# A nanobody against a DUF4325 domain-containing protein

Target, a bacterial DUF4325 domain-containing protein: MSTLEVKITDIVGSPSCINPEDGEKVFQVIAEALRAEKSVTIFLGGIEDLTSRFLNSAIGQLYGEFSEEKLKAKLRVTKANQDDLALLKRVVERAKEYFKNPVPFEQASREVLGDFDA

Starting nanobody, numbered sequentially along its chain: DVQLVESGGGVVQPGGSLRLSCVASGYVSKLNVWGWYRQAPGKEREKVAHIKRSDSTGYADSAKGRFTISRDESKNTVYLQMNSLRPEDTAAYYCRAEDFVEETFYWGQGTLVTVSS

This is the structural model for those sequences.
């Protein structure tokens, strides 16, 4: 029944949505609402700078806590320009893939054990 | 930064049980996924189980039905309950945690589990 409306720039306090620390603030607002079974509408208007690091923090992390089904039903995005929407879609796709099967790749295992060419 | 410390390993007879613990310290609020891995002598390190912030879990086939991963957020601790242990479970067990946003990860130093009569 209730819907929370979230303007990203209001939470961040700036049109520059770049760093993951600011993304974390946005994530916490959205996550708290979703835990309380509210729907959330995110307004991306007024953003001058937007990065994947910010969006991974603010939005991508949600796919590690909530099911894709719940997010599809309860999370909406509006007022994104074409470039920002494209970036968000890439972030969401990466997040879905990662959280579906968070298994370390061989490169990570080699980094821990060392990959010796000497 | 983040540090992981495992404990609870030891020597146990076949059919026995052990509970491993992994305590995380430092900037732990950024972690999204935790896991247990193991490496037996002469073998590659392999995933045993993982748990997400949602408490959703996944298990390797060798662990299903015998091992349970869980976490206690208030203690920043991840557990691996190992039941019906077999000699082939003998390995060093490692805790791993992942930071999705920065695409980084952390390992503990490991805890040794030996299953033998």
């Amino acid at each position: 029944m209730s819907t929370l409306e979230v303007k990203i720039t209001d939470i961040v306090g700036s049109p520059s949505c770049i760093n993951p620390e600011d993304g974390e603030k946005v994530f916490q607002v959205i996550a708290e609402a979703l835990r309380a079974e509210k729907s959330v509408t995110i307004f991306l208007g007024g953003i001058e700078d937007l990065t994947s690091r910010f969006l991974n923090s603010a939005i991508g992390q949600l796919y590690g806590e909530f099911s894709e089904e719940k997010l599809k039903a309860k999370l909406r995005v509006t007022k994104a320009n074409q470039d920002d929407l494209a970036l968000l879609k890439r972030v969401v796709e990466r997040a879905k893939e990662y959280f579906k099967n968070p298994v370390p790749f061989e490169q990570a295992s080699r980094e821990v054990l060392g990959d010796f060419d000497a | 930064d983040v540090q992981l410390v495992e404990s609870g390993g030891g020597v146990v007879q076949p059919g026995g049980s052990l509970r491993l613990s992994c305590v995380a310290s430092g900037y732990v609020s950024k972690l999204n996924v935790w896991g247990w891995y193991r490496q037996a002598p002469g073998k590659e390190r392999e995933k045993v189980a993982h748990i997400k912030r949602s408490d959703s879990t996944g298990y390797a086939d060798s662990a299903k039905g015998r091992f349970t991963i869980s976490r206690d957020e208030s203690k920043n601790t991840v557990y691996l309950q190992m039941n019906s242990l077999r000699p082939e479970d003998t390995a060093a067990y490692y805790c791993r945690a992942e930071d999705f946003v920065e695409e980084t990860f952390y390992w503990g130093q490991g805890t040794l589990v030996t299953v033998s009569s």

All structures and effects on binding here are computed predictions, not measurements.

## The CDR loops

The binder's N32 hydrogen-bonds to target Q61 and touches F99, while its E102 and E103 form salt bridges with target R53 and R94. What do N to L at position 32, E to H at 102 and E to Y at 103 do? The variant is predicted to underperform the start badly, with no reliable placement on the target. Losing the charge pairs may matter, but no replacement is tested alone.

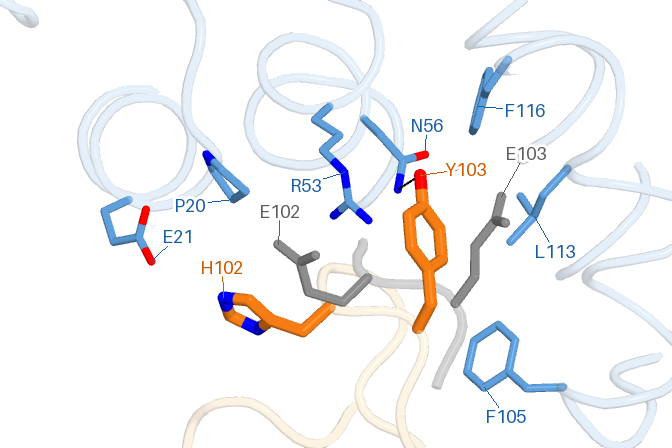
E to Y at 103 and E to H at 102 near target R53 and F105, with old side chains gray, new ones orange and target residues blue. Each close-up shows one of several predicted models, with close polar atoms joined by dashes; some don't hold up in repeat predictions, and the text doesn't count them.

The binder's R96 touches target P104, its F100 nestles among target N56, G60, R94, A95, Y98 and F99, and its F105 grazes target A108. How does a variant with R to M at position 96, F to N at 100 and F to Y at 105 stack up? Far behind in predicted binding, and without a dependable pose. A small polar asparagine plausibly cannot fill the ring's pocket.

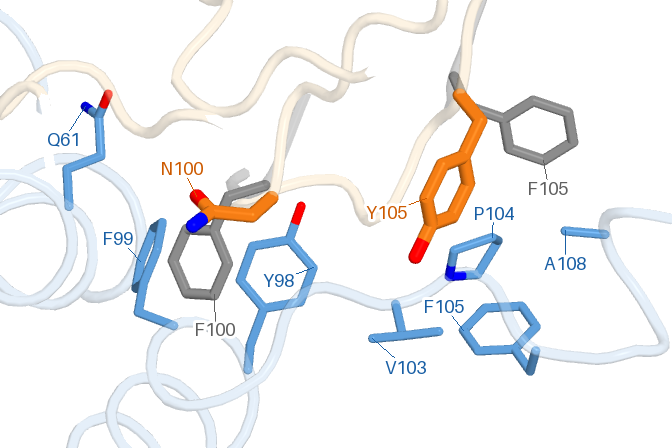
F to N at 100 and F to Y at 105, overlaid on the earlier pose near target Y98, F99 and F105.

## CDR2 and target G64

The binder's S54 shares a backbone hydrogen bond with target G64 and touches E65. Is S to N at position 54 worse for binding? No, it is predicted to be better, and becomes the best design so far. N54 hydrogen-bonds to the target G64 backbone, and binder V101 gains a backbone bond to target N56. The benefit may come from a subtle reseating of the loops.

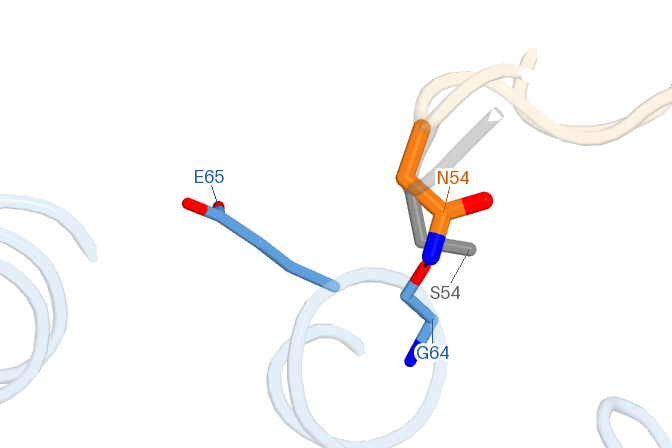
S to N at 54, beside target G64 and E65.

Binder N54 now holds target G64, while binder E98 hydrogen-bonds to target Y98 and F100 fills its pocket. What follows from N to S at position 54, E to D at 98 and F to Y at 100? This variant probably underperforms the best design so far. D98 keeps the hydrogen bond and Y100 the pocket contacts, but S54 loses target G64 and V101 loses target N56. Those losses may explain the drop.

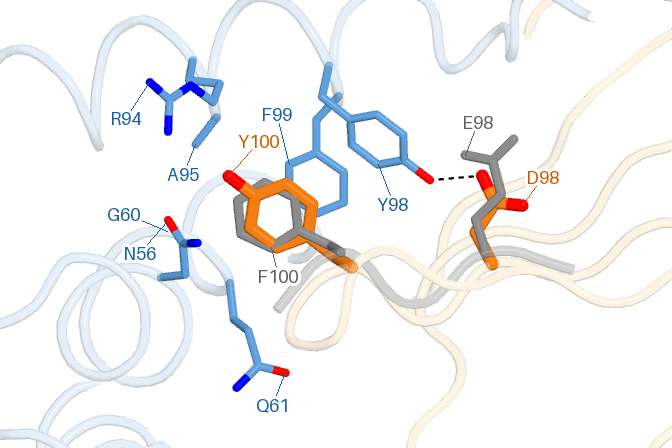
F to Y at 100 and E to D at 98, near target A95, Y98 and F99.

## CDR3 and its neighbors

The binder's V33 rests against target Y98, F99 and P102, its F100 occupies the pocket, and its F105 meets target F105 and Q107. Where do V to P at position 33, F to S at 100 and F to L at 105 leave it? Far behind in the prediction, with no trustworthy pose. Serine could leave the pocket empty, and proline could distort CDR1.

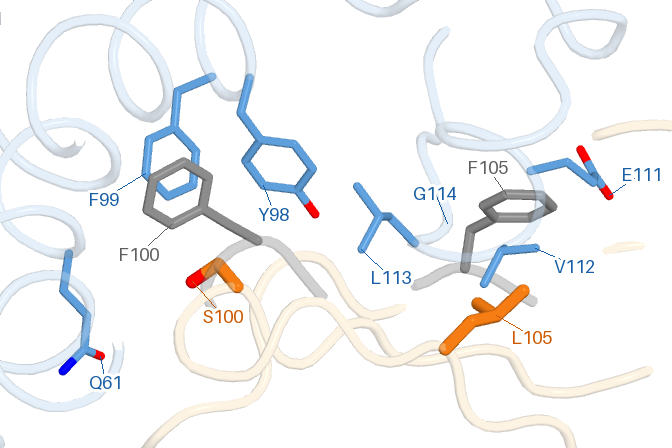
F to S at 100 and F to L at 105, with target Y98, F99 and L113.

Binder D99 only brushes target F105. Is D to S at position 99 any worse? Yes, predicted binding is far worse, and the complex becomes uncertain. So slight a contact cannot explain this; the aspartate may help shape CDR3.

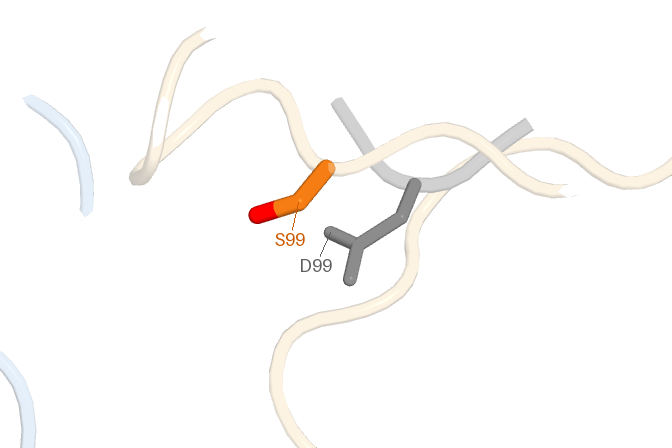
D to S at 99, with no target residue close enough to draw.

Return to the nonpolar contacts of binder V33, F100 and F105. What happens with V to I at position 33 and F to W at both 100 and 105? The variant is expected to underperform severely, and finds no convincing pose. All the new side chains are larger, so crowding is one possibility.

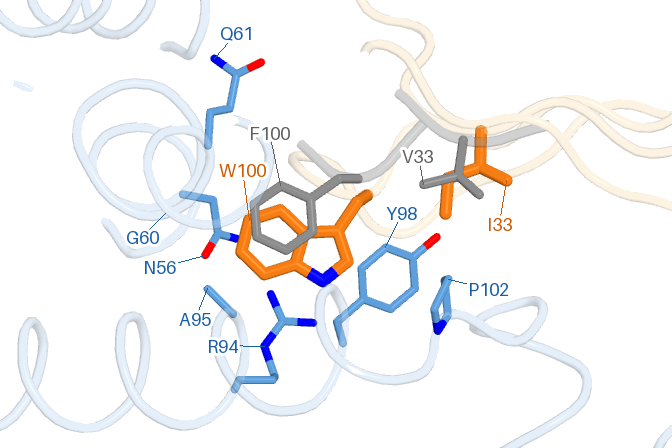
F to W at 100 and V to I at 33, near target G60, Y98 and P102.

Binder N32 bonds to target Q61, R96 touches target P104, and binder F105 meets target F105. How do N to G at position 32, R to K at 96 and F to R at 105 compare? The prediction puts them far behind, with the placement unresolved. Glycine cannot make the side-chain bond, though any of these replacements could be responsible.

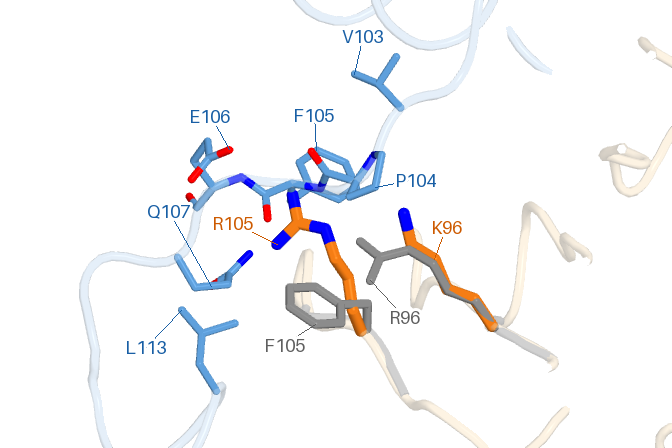
F to R at 105 and R to K at 96, overlaid on the earlier pose near target P104 and F105.

The binder's F105 lies against target F105 and Q107. Is F to L at position 105 worse by itself? Yes, far worse in the model. Leucine still touches target F105, but the binder shifts, and its Y37, K47 and K52 lose contacts with target P104 and P102. The cost seems to come from disturbing the wider interface.

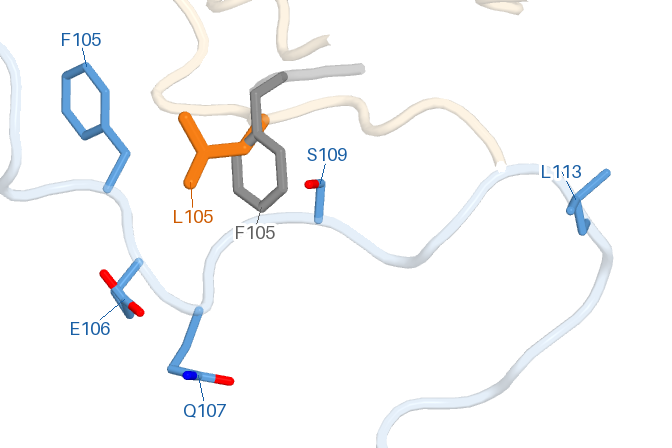
F to L at 105, near target F105 and Q107.

Binder N54 and E98 hydrogen-bond to target G64 and Y98, and binder E103 pairs with target R94. What is the effect of N to V at position 54, E to R at 98 and E to Q at 103? Predicted binding falls steeply, leaving no credible pose. Removing acidic groups and adding a positive charge may be unfavorable near target R94.

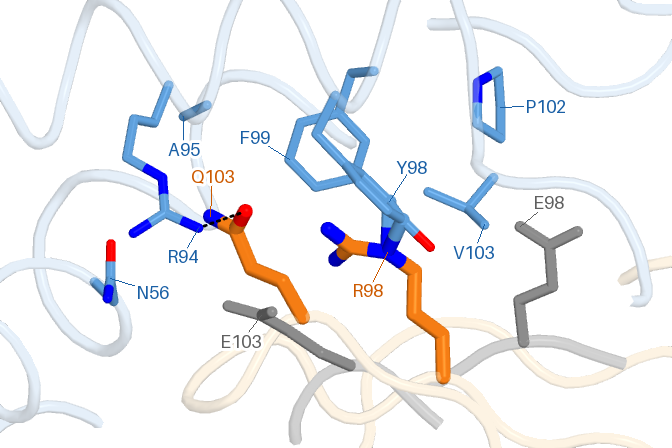
E to R at 98 and E to Q at 103, with target R94 and Y98.

## Around target F99

Binder N32 both bonds to target Q61 and touches F99. How does N to A at position 32 stack up? Behind, by prediction. Alanine touches target Y98 and F99 but loses the bond, and the binder shifts, its V33 and Y37 giving up contacts. The asparagine probably helps hold CDR1 in register.

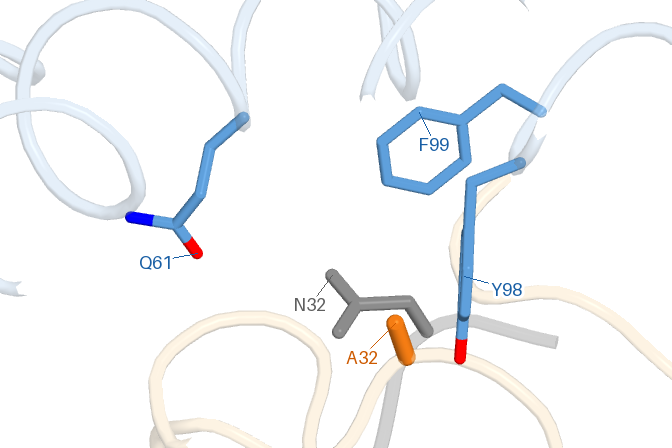
N to A at 32, near target Q61, Y98 and F99.

Binder K52 bonds to the target F99 backbone and touches P102, binder R53 skims target Q61, and F100 sits in the pocket. Are K to V at position 52, R to K at 53 and F to Y at 100 worse? No, predicted binding is far better, making this the best design so far. V52 lies against target G64 and F99, K53 brushes target G64 and E65, and Y100 adds a hydrogen bond to the target A95 backbone. Both the nonpolar fit and the hydroxyl could help, but tyrosine also appeared in a weaker variant, so the credit cannot be assigned.

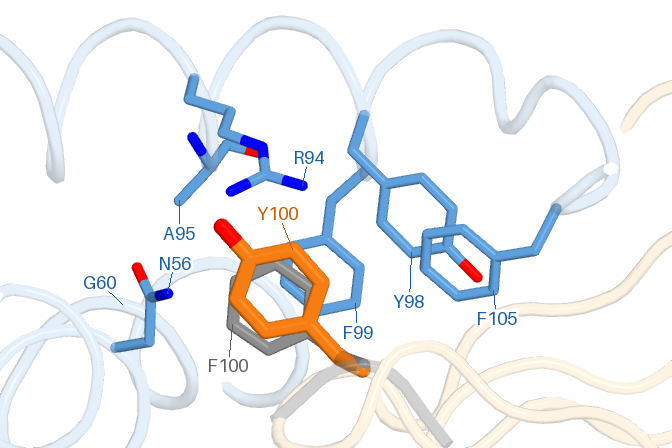
F to Y at 100, among target G60, A95, Y98 and F99.

Binder H50 touches target P102, K53 skims target E65, and E102 pairs with target R53. What do H to L at position 50, K to E at 53 and E to Y at 102 do? The variant probably underperforms by a wide margin, and has no reliable pose. It removes a salt bridge and puts an acid near target E65, either of which might hurt.

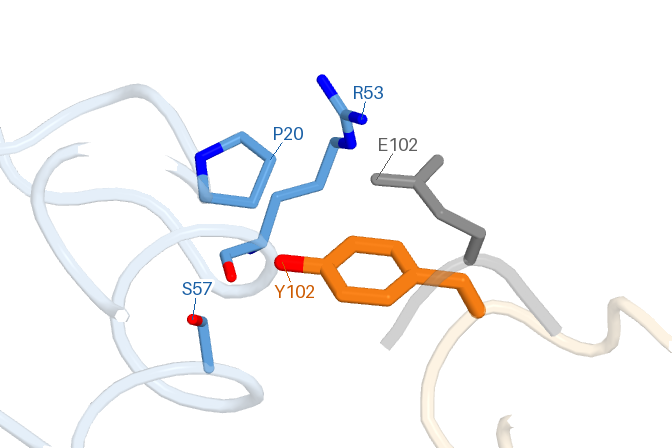
E to Y at 102, overlaid on the earlier pose near target P20, R53 and S57.

## The CDR3 flank and target F105

The binder's F105 still touches target F105. How does F to V at position 105 fare? It falls behind in predicted binding. Valine keeps that contact, but binder E98 loses its bond to the target F105 backbone, suggesting a local rearrangement.

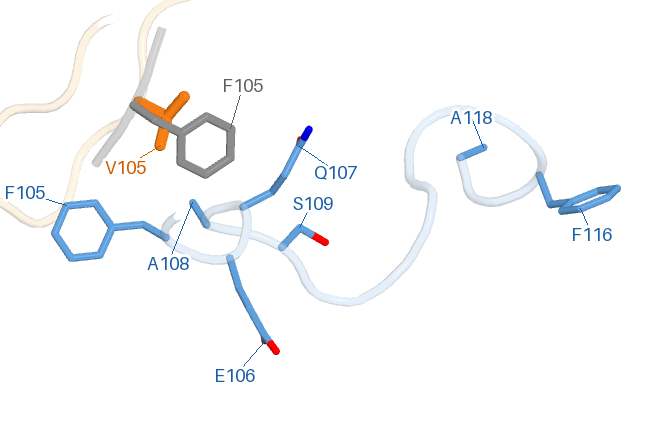
F to V at 105, near target F105, E106 and Q107.

Binder N32 bonds to target Q61, K53 grazes target E65, and binder F105 meets target F105. Are N to L at position 32, K to R at 53 and F to L at 105 worse? Yes, far worse as modelled. L32 touches target Q61, G64 and F99 without hydrogen bonding, R53 leans on target E65, and the binder shifts. L105, still touching target F105, is a suspect because it also shifted the pose alone.

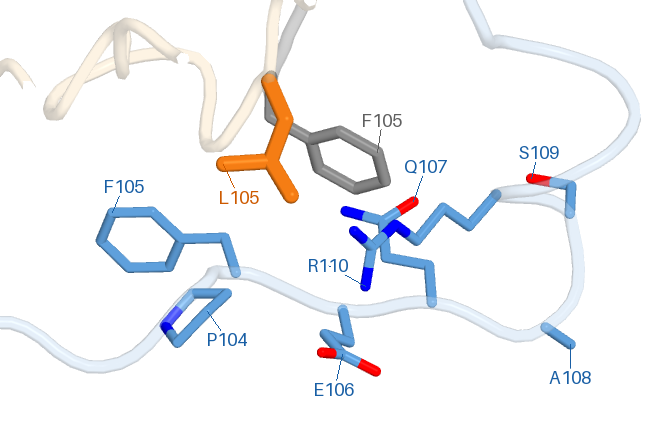
F to L at 105, near target P104, F105 and Q107.

Binder D99 remains at the fringe of target F105. What does D to L at position 99 do? It is predicted to underperform sharply. Leucine makes equally little contact, and despite gains elsewhere, binder E98 loses its bond to target F105 and E102 its salt bridge to target R53. As with serine, altered loop shape is a plausible cause.

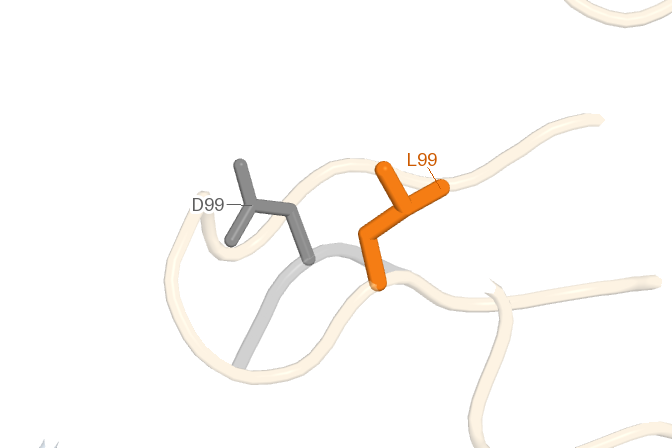
D to L at 99, with no target residue close enough to draw.

Binder N54 bonds to the backbones of target Y63 and G64, E98 bonds to target Y98 and F105, and binder F105 touches target F105. How do N to S at position 54, E to D at 98 and F to G at 105 stack up? Ahead in predicted binding, giving a new best design so far. S54 keeps the bond to target G64 and D98 the bond to target Y98, while G105 hardly reaches the target. Binder K47 gains a bond to target N101, and K53 one to target G64. Glycine may allow a reseating that leucine and valine do not, though it is never tested alone.

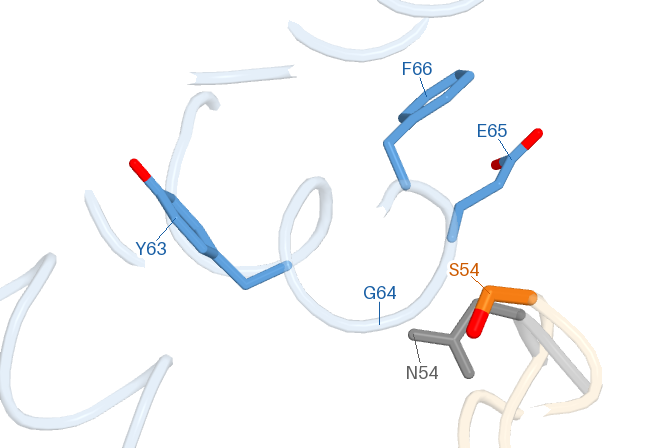
N to S at 54, beside target Y63, G64 and E65.

## Around target Q61

Binder N32 bonds to target Q61, H50 touches target P102, and Y100 now hydrogen-bonds to target R94. Are N to F at position 32, H to S at 50 and Y to F at 100 worse? Yes, the prediction is far worse. F32 spreads across target F27, Q61, G64 and F99, S50 scarcely reaches target P102, and F100 stays in the pocket. The bonds to target Q61 and R94 disappear, and extra nonpolar contact apparently does not compensate.

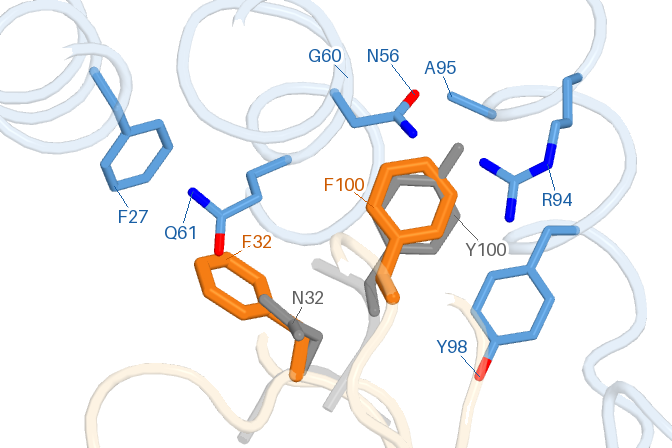
Y to F at 100 and N to F at 32, near target F27, Q61 and R94.

Binder R96 touches target P104 and forms a salt bridge with E106, V101 meets target P20, S57 and Q61, and E102 grazes target P20. What comes of R to M at position 96, V to T at 101 and E to T at 102? The variant probably underperforms. M96 keeps target P104 but loses the salt bridge, T101 loses target P20, and T102 has no lasting contact. Binder W107 also loses its bond to target E106, so a looser hold there may contribute.

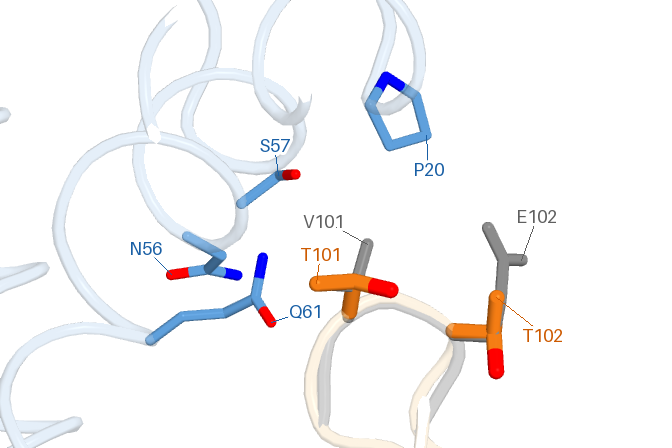
V to T at 101 and E to T at 102, near target P20, S57 and Q61.

## The whole interface

The best design overall carries V52, K53, D98, Y100 and G105, with position 54 back to serine. Its interface is confidently modelled, and it is predicted to bind far better than the start.

Final sequence: DVQLVESGGGVVQPGGSLRLSCVASGYVSKLNVWGWYRQAPGKEREKVAHIVKSDSTGYADSAKGRFTISRDESKNTVYLQMNSLRPEDTAAYYCRADDYVEETGYWGQGTLVTVSS

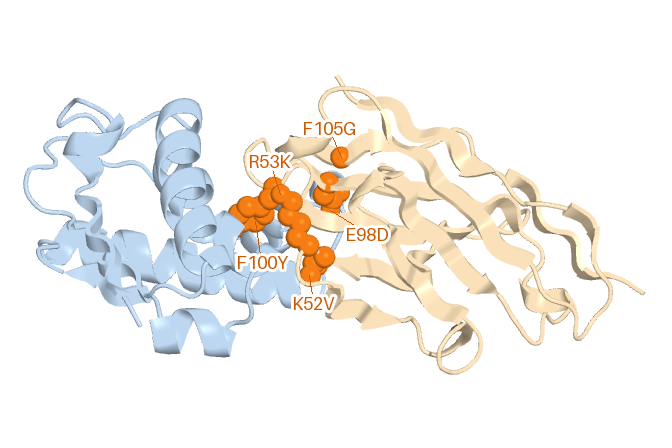
The final complex, target pale blue and binder pale orange, with side chains that differ from the start as orange spheres.

So what does this target want? The predictions favor an aromatic ring at binder position 100, tyrosine in the best design, against target G60, A95, Y98 and F99. They favor asparagine at 32 to bond with target Q61, and compact nonpolar side chains at 33 and 101. Around this core, the favored design pairs acids at 98 and 103 with target Y98 and R94, and arginine at 96 with target E106. Its Y37, K47 and H50 hold the target's N101 to P104 loop, while the backbone at 53 and 54 meets target G64.

The predictions argue against replacing N32 with a nonpolar residue, putting leucine or valine at 105, and disturbing D99 despite its scant contact. Variants with small polar residues or tryptophan at 100 also score poorly, though always alongside other replacements. Context matters too: S54, D98 and Y100 lower predicted binding together in one background, yet all belong to the best design.